A binder for this site must reconcile two kinds of chemistry. The target, an EAL domain-containing protein from a Poribacteria bacterium, presents a mostly helical surface on which a phenylalanine and several alanines lie among glutamates and arginines. Nonpolar groups generally gain from being covered, whereas charged groups need partners to replace the water they lose. The binder is an antibody Fv, examined as a ranked series of variants. All structures and effects on binding described here are computed, and none has been measured.

The target sequence, possibly one domain of the protein: MEKQQNPSTFASIHNILAEFQIQGASLFDHSPVLRIQVSASQFARAIAARETLVERIKPLGYRFIALDLEVENAS

The starting heavy and light chains: VH: QVQLVQSGAEVKKPGASVKVSCKAFGYTFTSYYLHWVRQAPGQGLEWVGWIFPDDGLTRYAQKFQGRVTMTRDTSISTAYMELSRLRSDDTAVYYCARPLDSSNQILASWGQGTMVTVSS VL: DIQMTQSPSSVSASVGDRVTIACQASQYISSSLNWYQQRPGKAPQLLIYKASNLLSGVPSRFSGSGSGTDFTLTINSLQPEDFATYYCQQRWSASLTFGGGTKLEIK

Modelled complex:
């Protein structure tokens, strides 16, 4: 019933991230936690905007927003 | 303590370009977004855009797309805003501003402003 | 862009008065609103962030309230140094926008 986050929720999250020039992030739904994994080049920007990201993403259905300390491998 | 020191006033003719500098003191320049905001004489505040000095990526307000370029030199902790094809309604004080620590959109520290006058 | 509408555009008041300034967003912005004070010839200064949080060092006579689309800045017992222009600013969108300002003048 309340199975998984629908594709439009993830699309909305990607649009929010793109406002900070963060494209291609991996999103993992661990309701009530959203885990976000970014590339090494995006990590500092994500950290610098973390309060804004939390404020924009939480209303989409999460209680906690987590940034994965393990970045996506750039190579 | 955070301090932002901007370059001096500029007078330009329509069609020219201007480049304003903002030198940062008292913090790790590459760890924070830096915003540019302008104010025409007797008018309100207008956001121009931001740069993230670590990687040089930018976001510009739609109104300035194609006319503004924001850059930085991390070796001297200095950001630049260049506005091209100037017209008289670009006359304004241009401010740089750094946000609060973790909140990139709460503009806590402001430069003194740079007056740019565009007159024919 | 999210439009921010401030009212009134100016207000005349006396030292000791209570003044309320309104700010309305064109869409929902939660509590993602800041207030700035600008004295003539000076750069803006942050007063309040996230609608109601006073920046350290700001006098307690300043307060902010609201969420969603309607916000207020209240100044209790005006002091001479409070006569300035006040701006709201939304931070919901990465494209920041400011209200048109409210000039607070001495009566």
């Amino acid at each position: 019933m309340e199975k998984q986050q629908n594709p439009s929720t993830f699309a909305s999250i990607h649009n929010i991230l793109a406002e900070f020039q963060i494209q291609g992030a991996s999103l993992f739904d661990h309701s009530p936690v959203l885990r976000i994994q970014v590339s090494a080049s995006q990590f500092a920007r994500a950290i610098a905007a973390r309060e804004t990201l939390v404020e924009r993403i939480k209303p989409l259905g999460y209680r906690f927003i987590a940034l994965d300390l393990e970045v996506e491998n750039a190579s | 303590q955070v301090q932002l020191v901007q370059s001096g006033a500029e007078v330009k003719k329509p069609g020219a370009s201007v480049k304003v500098s903002c030198k940062a003191f008292g913090y790790t320049f590459t760890s924070y977004y830096l915003h540019w905001v302008r104010q025409a004489p007797g008018q309100g505040l207008e956001w121009v855009g931001w740069i993230f000095p670590d990687d040089g990526l930018t976001r510009y307000a739609q109104k300035f797309q194609g006319r503004v370029t924001m850059t930085r030199d991390t070796s001297i902790s200095t950001a630049y805003m260049e506005l091209s094809r100037l017209r008289s309604d670009d006359t304004a004080v241009y401010y740089c501003a750094r946000p609060l620590d973790s909140s990139n959109q709460i503009l806590a520290s402001w430069g003194q402003g740079t007056m740019v006058t565009v007159s024919s | 862009d999210i439009q921010m509408t401030q009212s009134p555009s100016s207000v005349s008041a006396s030292v000791g008065d209570r003044v309320t300034i309104a700010c309305q967003a064109s869409q929902y912005i939660s509590s993602s609103l800041n207030w700035y004070q600008q004295r003539p010839g000076k750069a803006p200064q942050l007063l309040i962030y996230k609608a109601s949080n006073l920046l350290s060092g700001v006098p307690s006579r300043f307060s902010g309230s609201g969420s969603g689309t309607d916000f207020t800045l209240t100044i209790n017992s005006l002091q001479p140094e409070d006569f300035a222009t006040y701006y709201c600013q939304q931070r919901w969108s990465a494209s920041l926008t400011f209200g048109g300002g409210t000039k607070l003048e001495i009566k």

Numbering runs sequentially along each chain and follows no antibody convention. Antibody residues are marked heavy or light. Each step applies one or more swaps to the template, the best design so far, and is judged against it.

The first step combines heavy p.Phe52Glu with light p.Lys50Tyr. Heavy Phe52, in CDR-H2, lies against target Ala44, Arg45 and Ala48, while light Lys50, in CDR-L2, forms salt bridges with target Glu51 and Glu55. Predicted binding is much weaker, and the template stands. The variant cannot be placed reliably on the target, so its contacts are unknown. Putting a carboxylate against alanines and withdrawing a positive charge from glutamates could each be costly, but their shares cannot be separated.

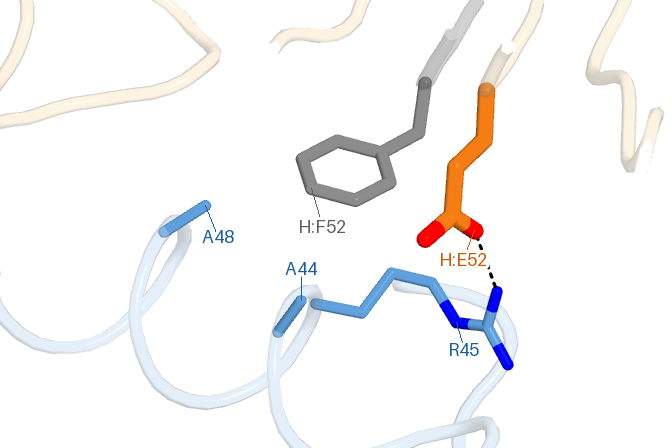
Heavy p.Phe52Glu is shown with the old side chain in gray, the new one in orange, and target Ala44, Arg45 and Ala48 in blue. Here and below, any dashes link polar atoms that lie close in one sampled model; the description keeps to bonds found in a majority of the models.

Next comes heavy p.Tyr33Lys, in CDR-H1. The tyrosine rests on target Arg45, Ala48 and Ala49 and hydrogen-bonds to the backbone of that arginine. The swap is expected to hurt greatly and is set aside. No dependable bound arrangement emerges. A flexible, charged chain is probably a poor replacement for a flat ring over alanine methyl groups, particularly beside another positive charge.

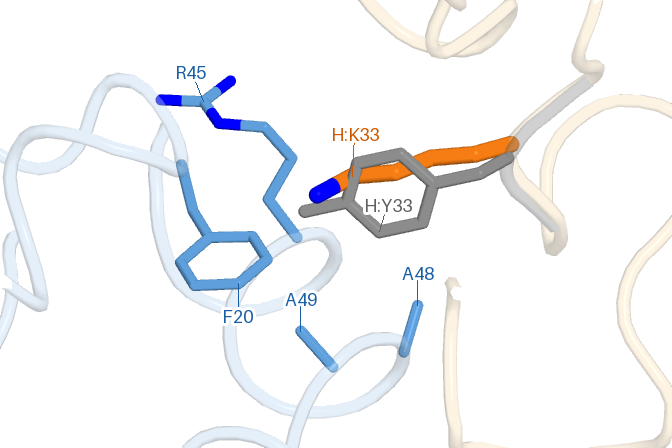
Heavy p.Tyr33Lys, laid onto the template's pose, appears with target Phe20, Arg45, Ala48 and Ala49.

The third step pairs heavy p.Arg59Asn with light p.Ser32Tyr. Heavy Arg59, in CDR-H2, only grazes target Glu19, and light Ser32, in CDR-L1, hydrogen-bonds to target Glu55. Predicted binding is about the same, so neither swap is kept. The asparagine stays as peripheral as the arginine, while the tyrosine leans on target Glu55 and bonds to its backbone. Elsewhere, heavy Thr58 loses its backbone hydrogen bond to target Gln21, and heavy Ser102 no longer presses against target Glu51. Gains and losses may simply cancel.

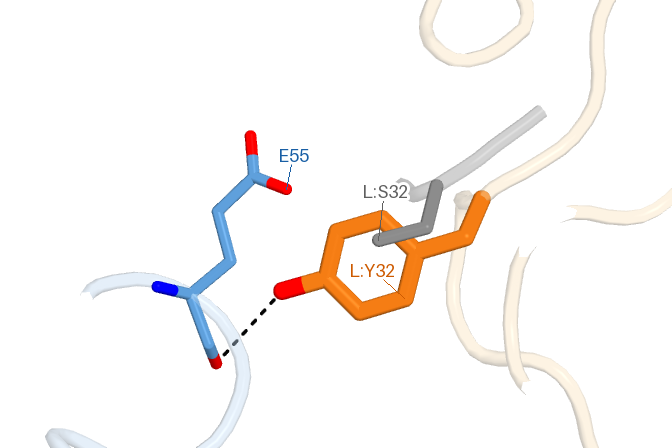
Light p.Ser32Tyr is drawn beside target Glu55.

In CDR-H3, heavy p.Ser102Glu replaces a serine that touches target Arg50 and Glu51 and hydrogen-bonds to the latter. The expected effect is neutral, and the serine stays. The glutamate gives up target Glu51 but remains against target Arg50, adding a hydrogen bond between their backbones, while light Arg91 gains a salt bridge to target Glu51. The introduced charge forms no salt bridge of its own, which may be why it brings no net benefit.

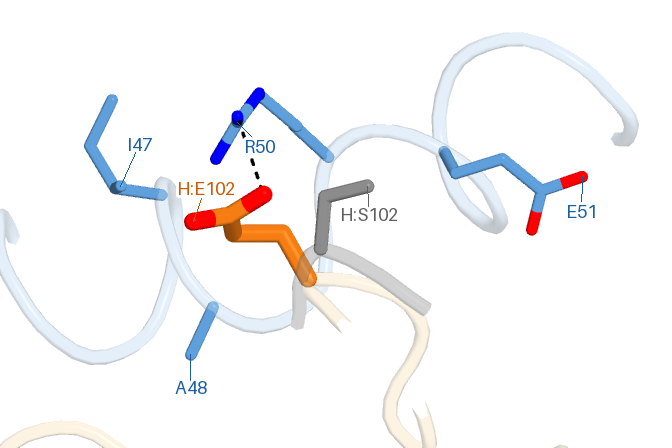
Heavy p.Ser102Glu is seen with target Ile47, Ala48, Arg50 and Glu51.

The fifth step, heavy p.Tyr33Val, returns to the ring that covers target Arg45, Ala48 and Ala49. Predicted binding becomes far weaker, leaving the template unchanged, and no trustworthy pose is obtained. Since valine is nonpolar, hydrophobicity alone appears insufficient here. Its short, branched side chain probably cannot span the surface that a ring covers.

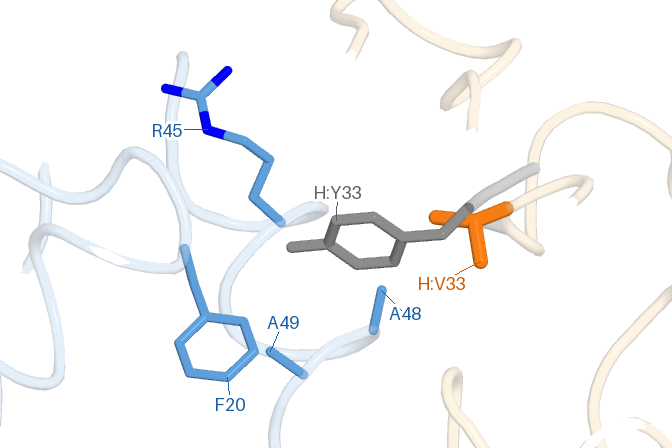
Target Phe20, Arg45, Ala48 and Ala49 are drawn around heavy p.Tyr33Val.

The sixth step joins heavy p.Tyr33Phe to light p.Arg91Ser. The tyrosine supplies its ring contacts and the hydrogen bond to the backbone of target Arg45, and light Arg91, in CDR-L3, forms a salt bridge with target Glu55. Predicted binding is much stronger, and the variant becomes the template with both swaps.

Heavy Phe33 loses the hydrogen bond but retains target Arg45, Ala48 and Ala49, and also reaches target Phe20. Light Ser91 merely brushes target Thr52, while light Trp92 now settles against target Glu55. Heavy Ser102 releases target Glu51, and heavy Asn104 leaves target Phe20. A ring without a hydroxyl may suit this nonpolar patch better, and removing a bulky arginine may let its neighbors fit more closely. Neither swap is tested alone, so the credit belongs to the pair.

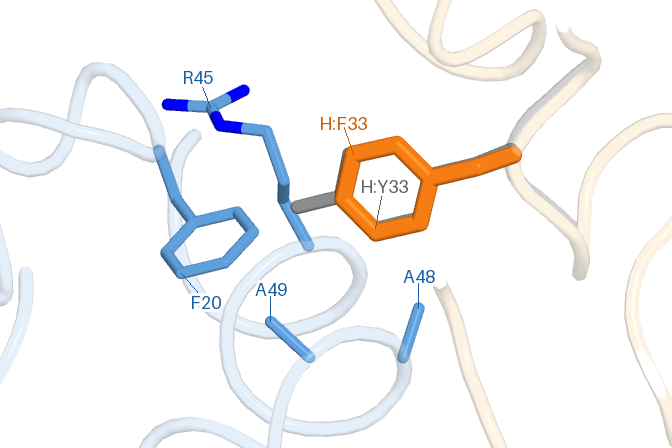
Heavy p.Tyr33Phe appears among target Phe20, Arg45, Ala48 and Ala49.

Heavy p.Leu57Ala then shortens a CDR-H2 side chain that lies against target Arg45. This swap is expected to help, and it joins the template. The alanine still touches that arginine and now meets target Gln21 too. A methyl group plausibly lets the loop sit more comfortably between these polar residues than leucine does.

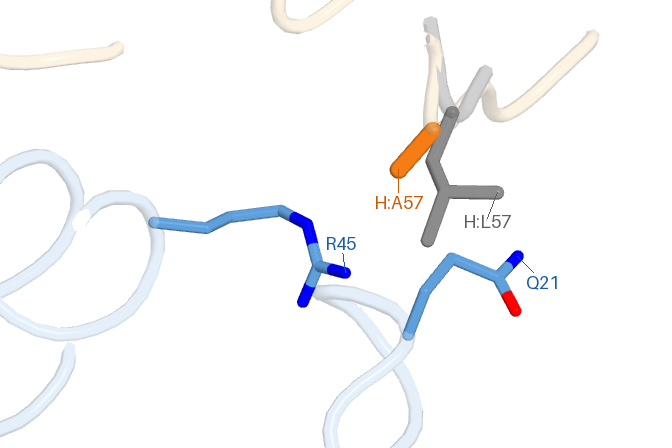
Heavy p.Leu57Ala is shown with target Gln21 and Arg45.

The eighth step introduces heavy p.Phe33Glu and heavy p.Phe52Trp. Between them, the two phenylalanines cover target Phe20, Ala44, Arg45, Ala48 and Ala49. Together the swaps are expected to hurt severely, and both are dropped. The complex has no reliable pose. Burying a carboxylate on nonpolar surface is a likely penalty, and the larger indole may crowd the helix, but this step cannot distinguish the two.

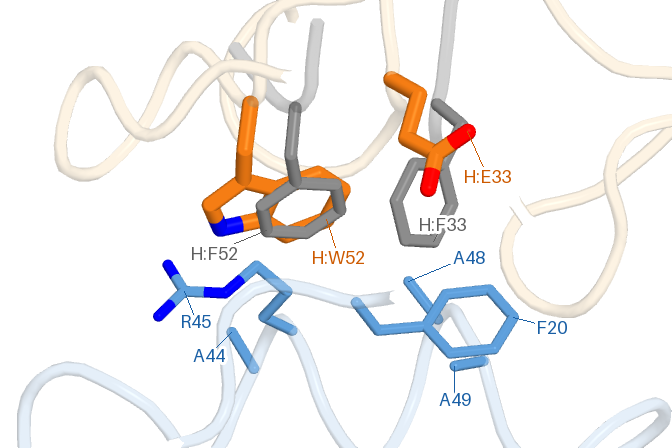
Heavy p.Phe52Trp and heavy p.Phe33Glu are drawn with target Phe20, Ala44, Arg45, Ala48 and Ala49.

With heavy p.Gln105Tyr, a ring replaces the CDR-H3 glutamine that rests on target Phe20. The result is much weaker predicted binding, so the glutamine is retained. The tyrosine also contacts target Phe20, while target Gln21 exchanges its contact with heavy Ala57 for one with heavy Trp50. These modest changes do not explain so large a loss, although a rigid ring may be hard to accommodate here.

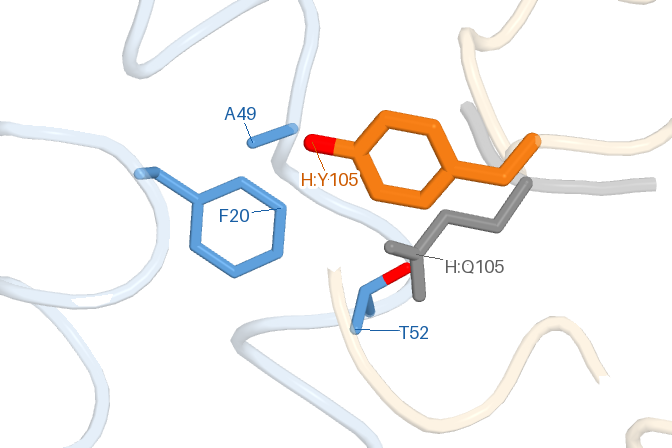
Heavy p.Gln105Tyr is seen beside target Phe20, Ala49 and Thr52.

The tenth step is light p.Ala94His, in CDR-L3. The alanine nestles against target Glu19 and Phe20, and its backbone hydrogen-bonds to the glutamate. Predicted binding is far weaker, and the template holds. Histidine preserves the interactions with target Glu19 but loses target Phe20. Heavy Arg59, which in this template hydrogen-bonds to the backbone of target Glu19, loses that bond, and target Gln21 again passes from heavy Ala57 to heavy Trp50. The imidazole probably needs more room than is available, disturbing contacts on both chains.

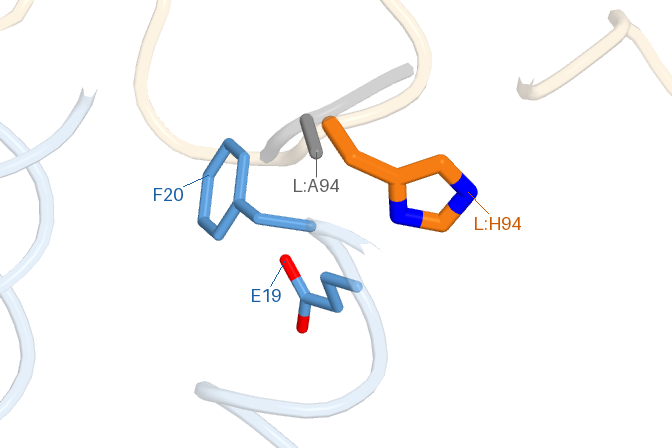
Light p.Ala94His appears next to target Glu19 and Phe20.

Heavy p.Asp55Gly changes the CDR-H2 aspartate that forms a salt bridge with target Arg45. It is expected to hurt badly and is not carried forward. The antibody adopts a different pose, in which the glycine makes only glancing contact with target Gln23. The ion pair may help fix the antibody's orientation, and glycine's flexibility could loosen the loop further.

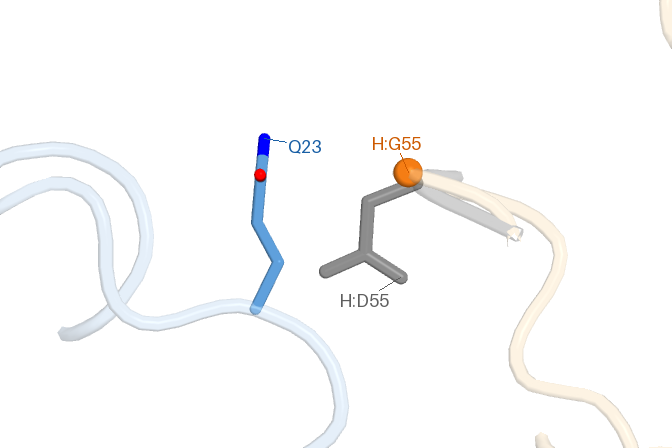
Heavy p.Asp55Gly is shown near target Gln23, with the template laid onto the variant's pose.

The twelfth step, heavy p.Phe33Gly, removes the side chain lying across target Phe20, Arg45, Ala48 and Ala49. Binding is predicted to be much weaker, and phenylalanine remains. Glycine holds no consistent contact with the target. CDR-H3 adjusts: heavy Ser102 regains target Glu51, and heavy Asn104 trades its hydrogen bond to target Thr52 for one between its backbone and that of target Ala48. These polar contacts apparently cannot replace the ring, in keeping with the lysine and valine results.

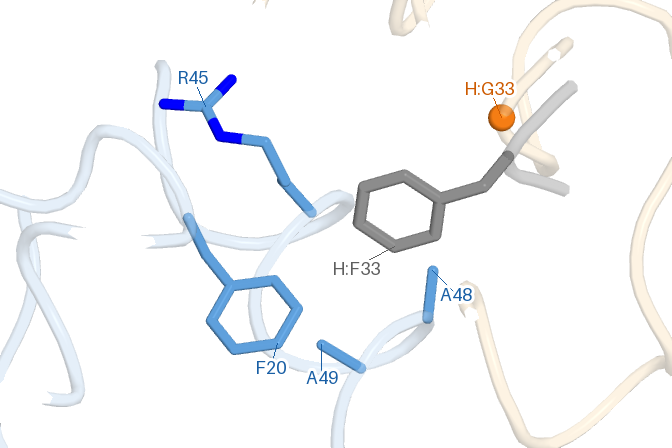
Heavy p.Phe33Gly is drawn against target Phe20, Arg45, Ala48 and Ala49.

Light p.Ala94Asn puts an amide side chain where the alanine meets target Glu19 and Phe20. This swap is expected to hurt greatly, so the alanine stays. Asparagine keeps those contacts, including the backbone hydrogen bond, yet heavy Arg59 loses its bond to target Glu19 and heavy Gln105 parts from target Phe20. As with histidine, the likely cost of a larger, more polar residue falls partly on its neighbors.

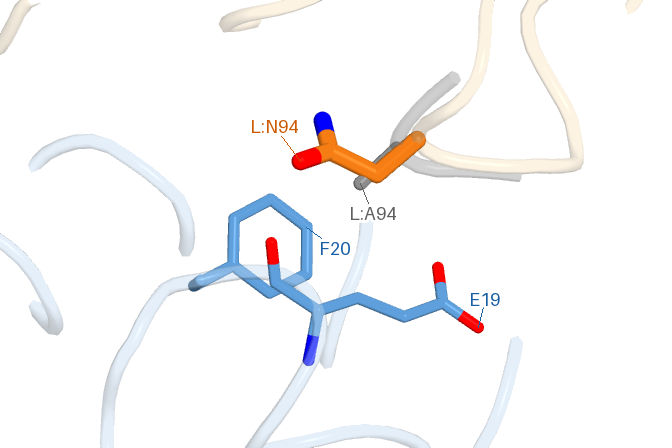
Target Glu19 and Phe20 are shown with light p.Ala94Asn.

Heavy p.Asp55Glu lengthens the salt-bridge partner of target Arg45 by one methylene. Predicted binding is weaker, and the template keeps its aspartate. The glutamate maintains the salt bridge and also lies along the arginine, so the contacts alone do not account for the decline. A longer chain may cost more to immobilize. Taken with the glycine variant, this suggests that both charge and reach matter.

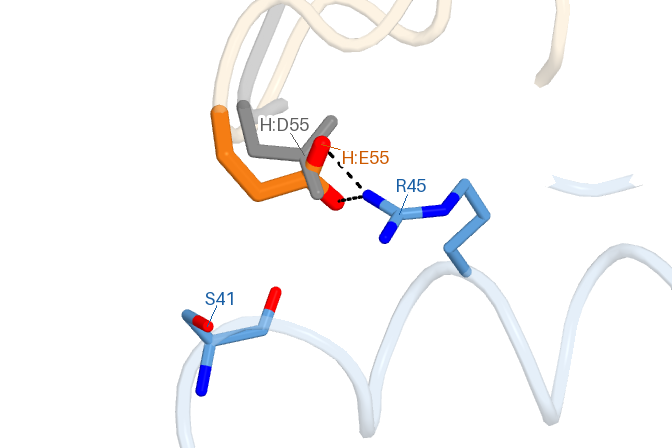
Heavy p.Asp55Glu is seen with target Ser41 and Arg45.

Heavy p.Arg59Glu reverses the charge of a residue that rests against target Glu19 and hydrogen-bonds to its backbone. The swap is expected to hurt and is left out. The new glutamate bonds to target Gln21 instead, and that glutamine loses heavy Ala57 and the backbone bond from heavy Thr58 while gaining heavy Trp50. Repulsion from target Glu19 is a plausible cause. It would fit the earlier tolerance of neutral asparagine, although that variant has a second swap and a different template.

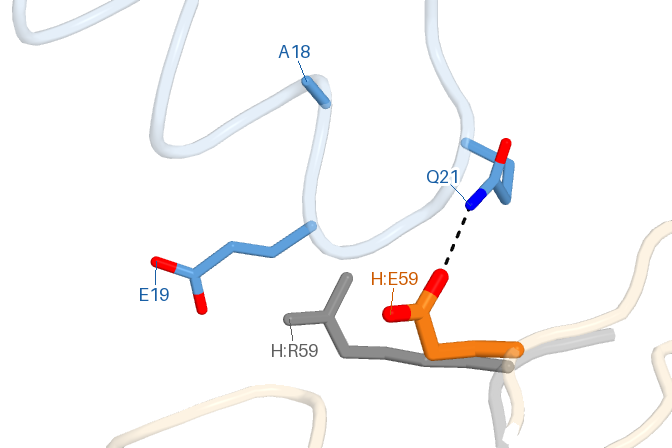
Heavy p.Arg59Glu appears with target Ala18, Glu19 and Gln21.

The best design of the series is the template from the seventh step, carrying heavy p.Tyr33Phe, heavy p.Leu57Ala and light p.Arg91Ser. Its predicted binding is much stronger than that of the starting antibody, and its interface is modelled with confidence.

Its sequences are: VH: QVQLVQSGAEVKKPGASVKVSCKAFGYTFTSYFLHWVRQAPGQGLEWVGWIFPDDGATRYAQKFQGRVTMTRDTSISTAYMELSRLRSDDTAVYYCARPLDSSNQILASWGQGTMVTVSS VL: DIQMTQSPSSVSASVGDRVTIACQASQYISSSLNWYQQRPGKAPQLLIYKASNLLSGVPSRFSGSGSGTDFTLTINSLQPEDFATYYCQQSWSASLTFGGGTKLEIK

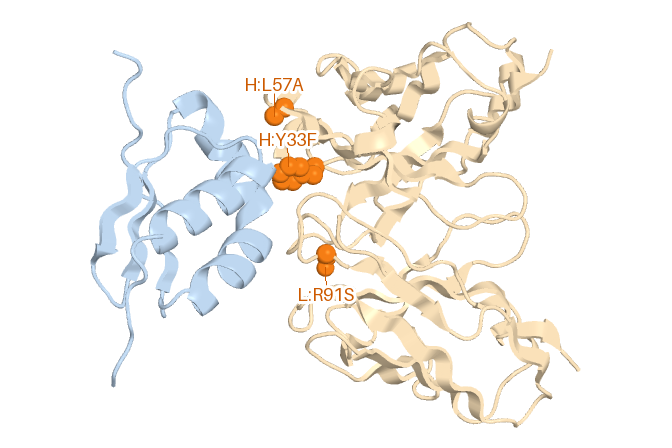
The whole complex is shown with the target in pale blue, the antibody in pale orange, and the side chains that differ from the start as orange spheres.

The predictions favor a binder that covers the target's nonpolar patch with aromatic rings. Heavy Phe33 spans target Phe20, Arg45, Ala48 and Ala49, supported by heavy Trp50 on target Phe20 and heavy Phe52 along the helix. Around this core they favor complementary charges, with a short acid, heavy Asp55, facing target Arg45, heavy Arg59 beside target Glu19, and light Lys50 paired with target Glu51. The evidence for heavy Phe52 and light Lys50 comes only from combined swaps. Heavy Ser103, heavy Asn104 and the backbone of light Trp92 add hydrogen bonds to target Glu51, Thr52 and Arg56, respectively, although these positions, like heavy Trp50, are never varied.

Small residues are favored elsewhere: alanine at heavy 57 and light 94, and serine at light 91, at least in company with heavy Phe33. The predictions argue against losing the ring at heavy 33, removing or lengthening the acid at heavy 55, placing an acid at heavy 59, replacing heavy Gln105 with tyrosine, or putting a larger polar residue at light 94. On this surface, a side chain's modelled contacts seem valuable only when it also leaves its neighbors room to make theirs.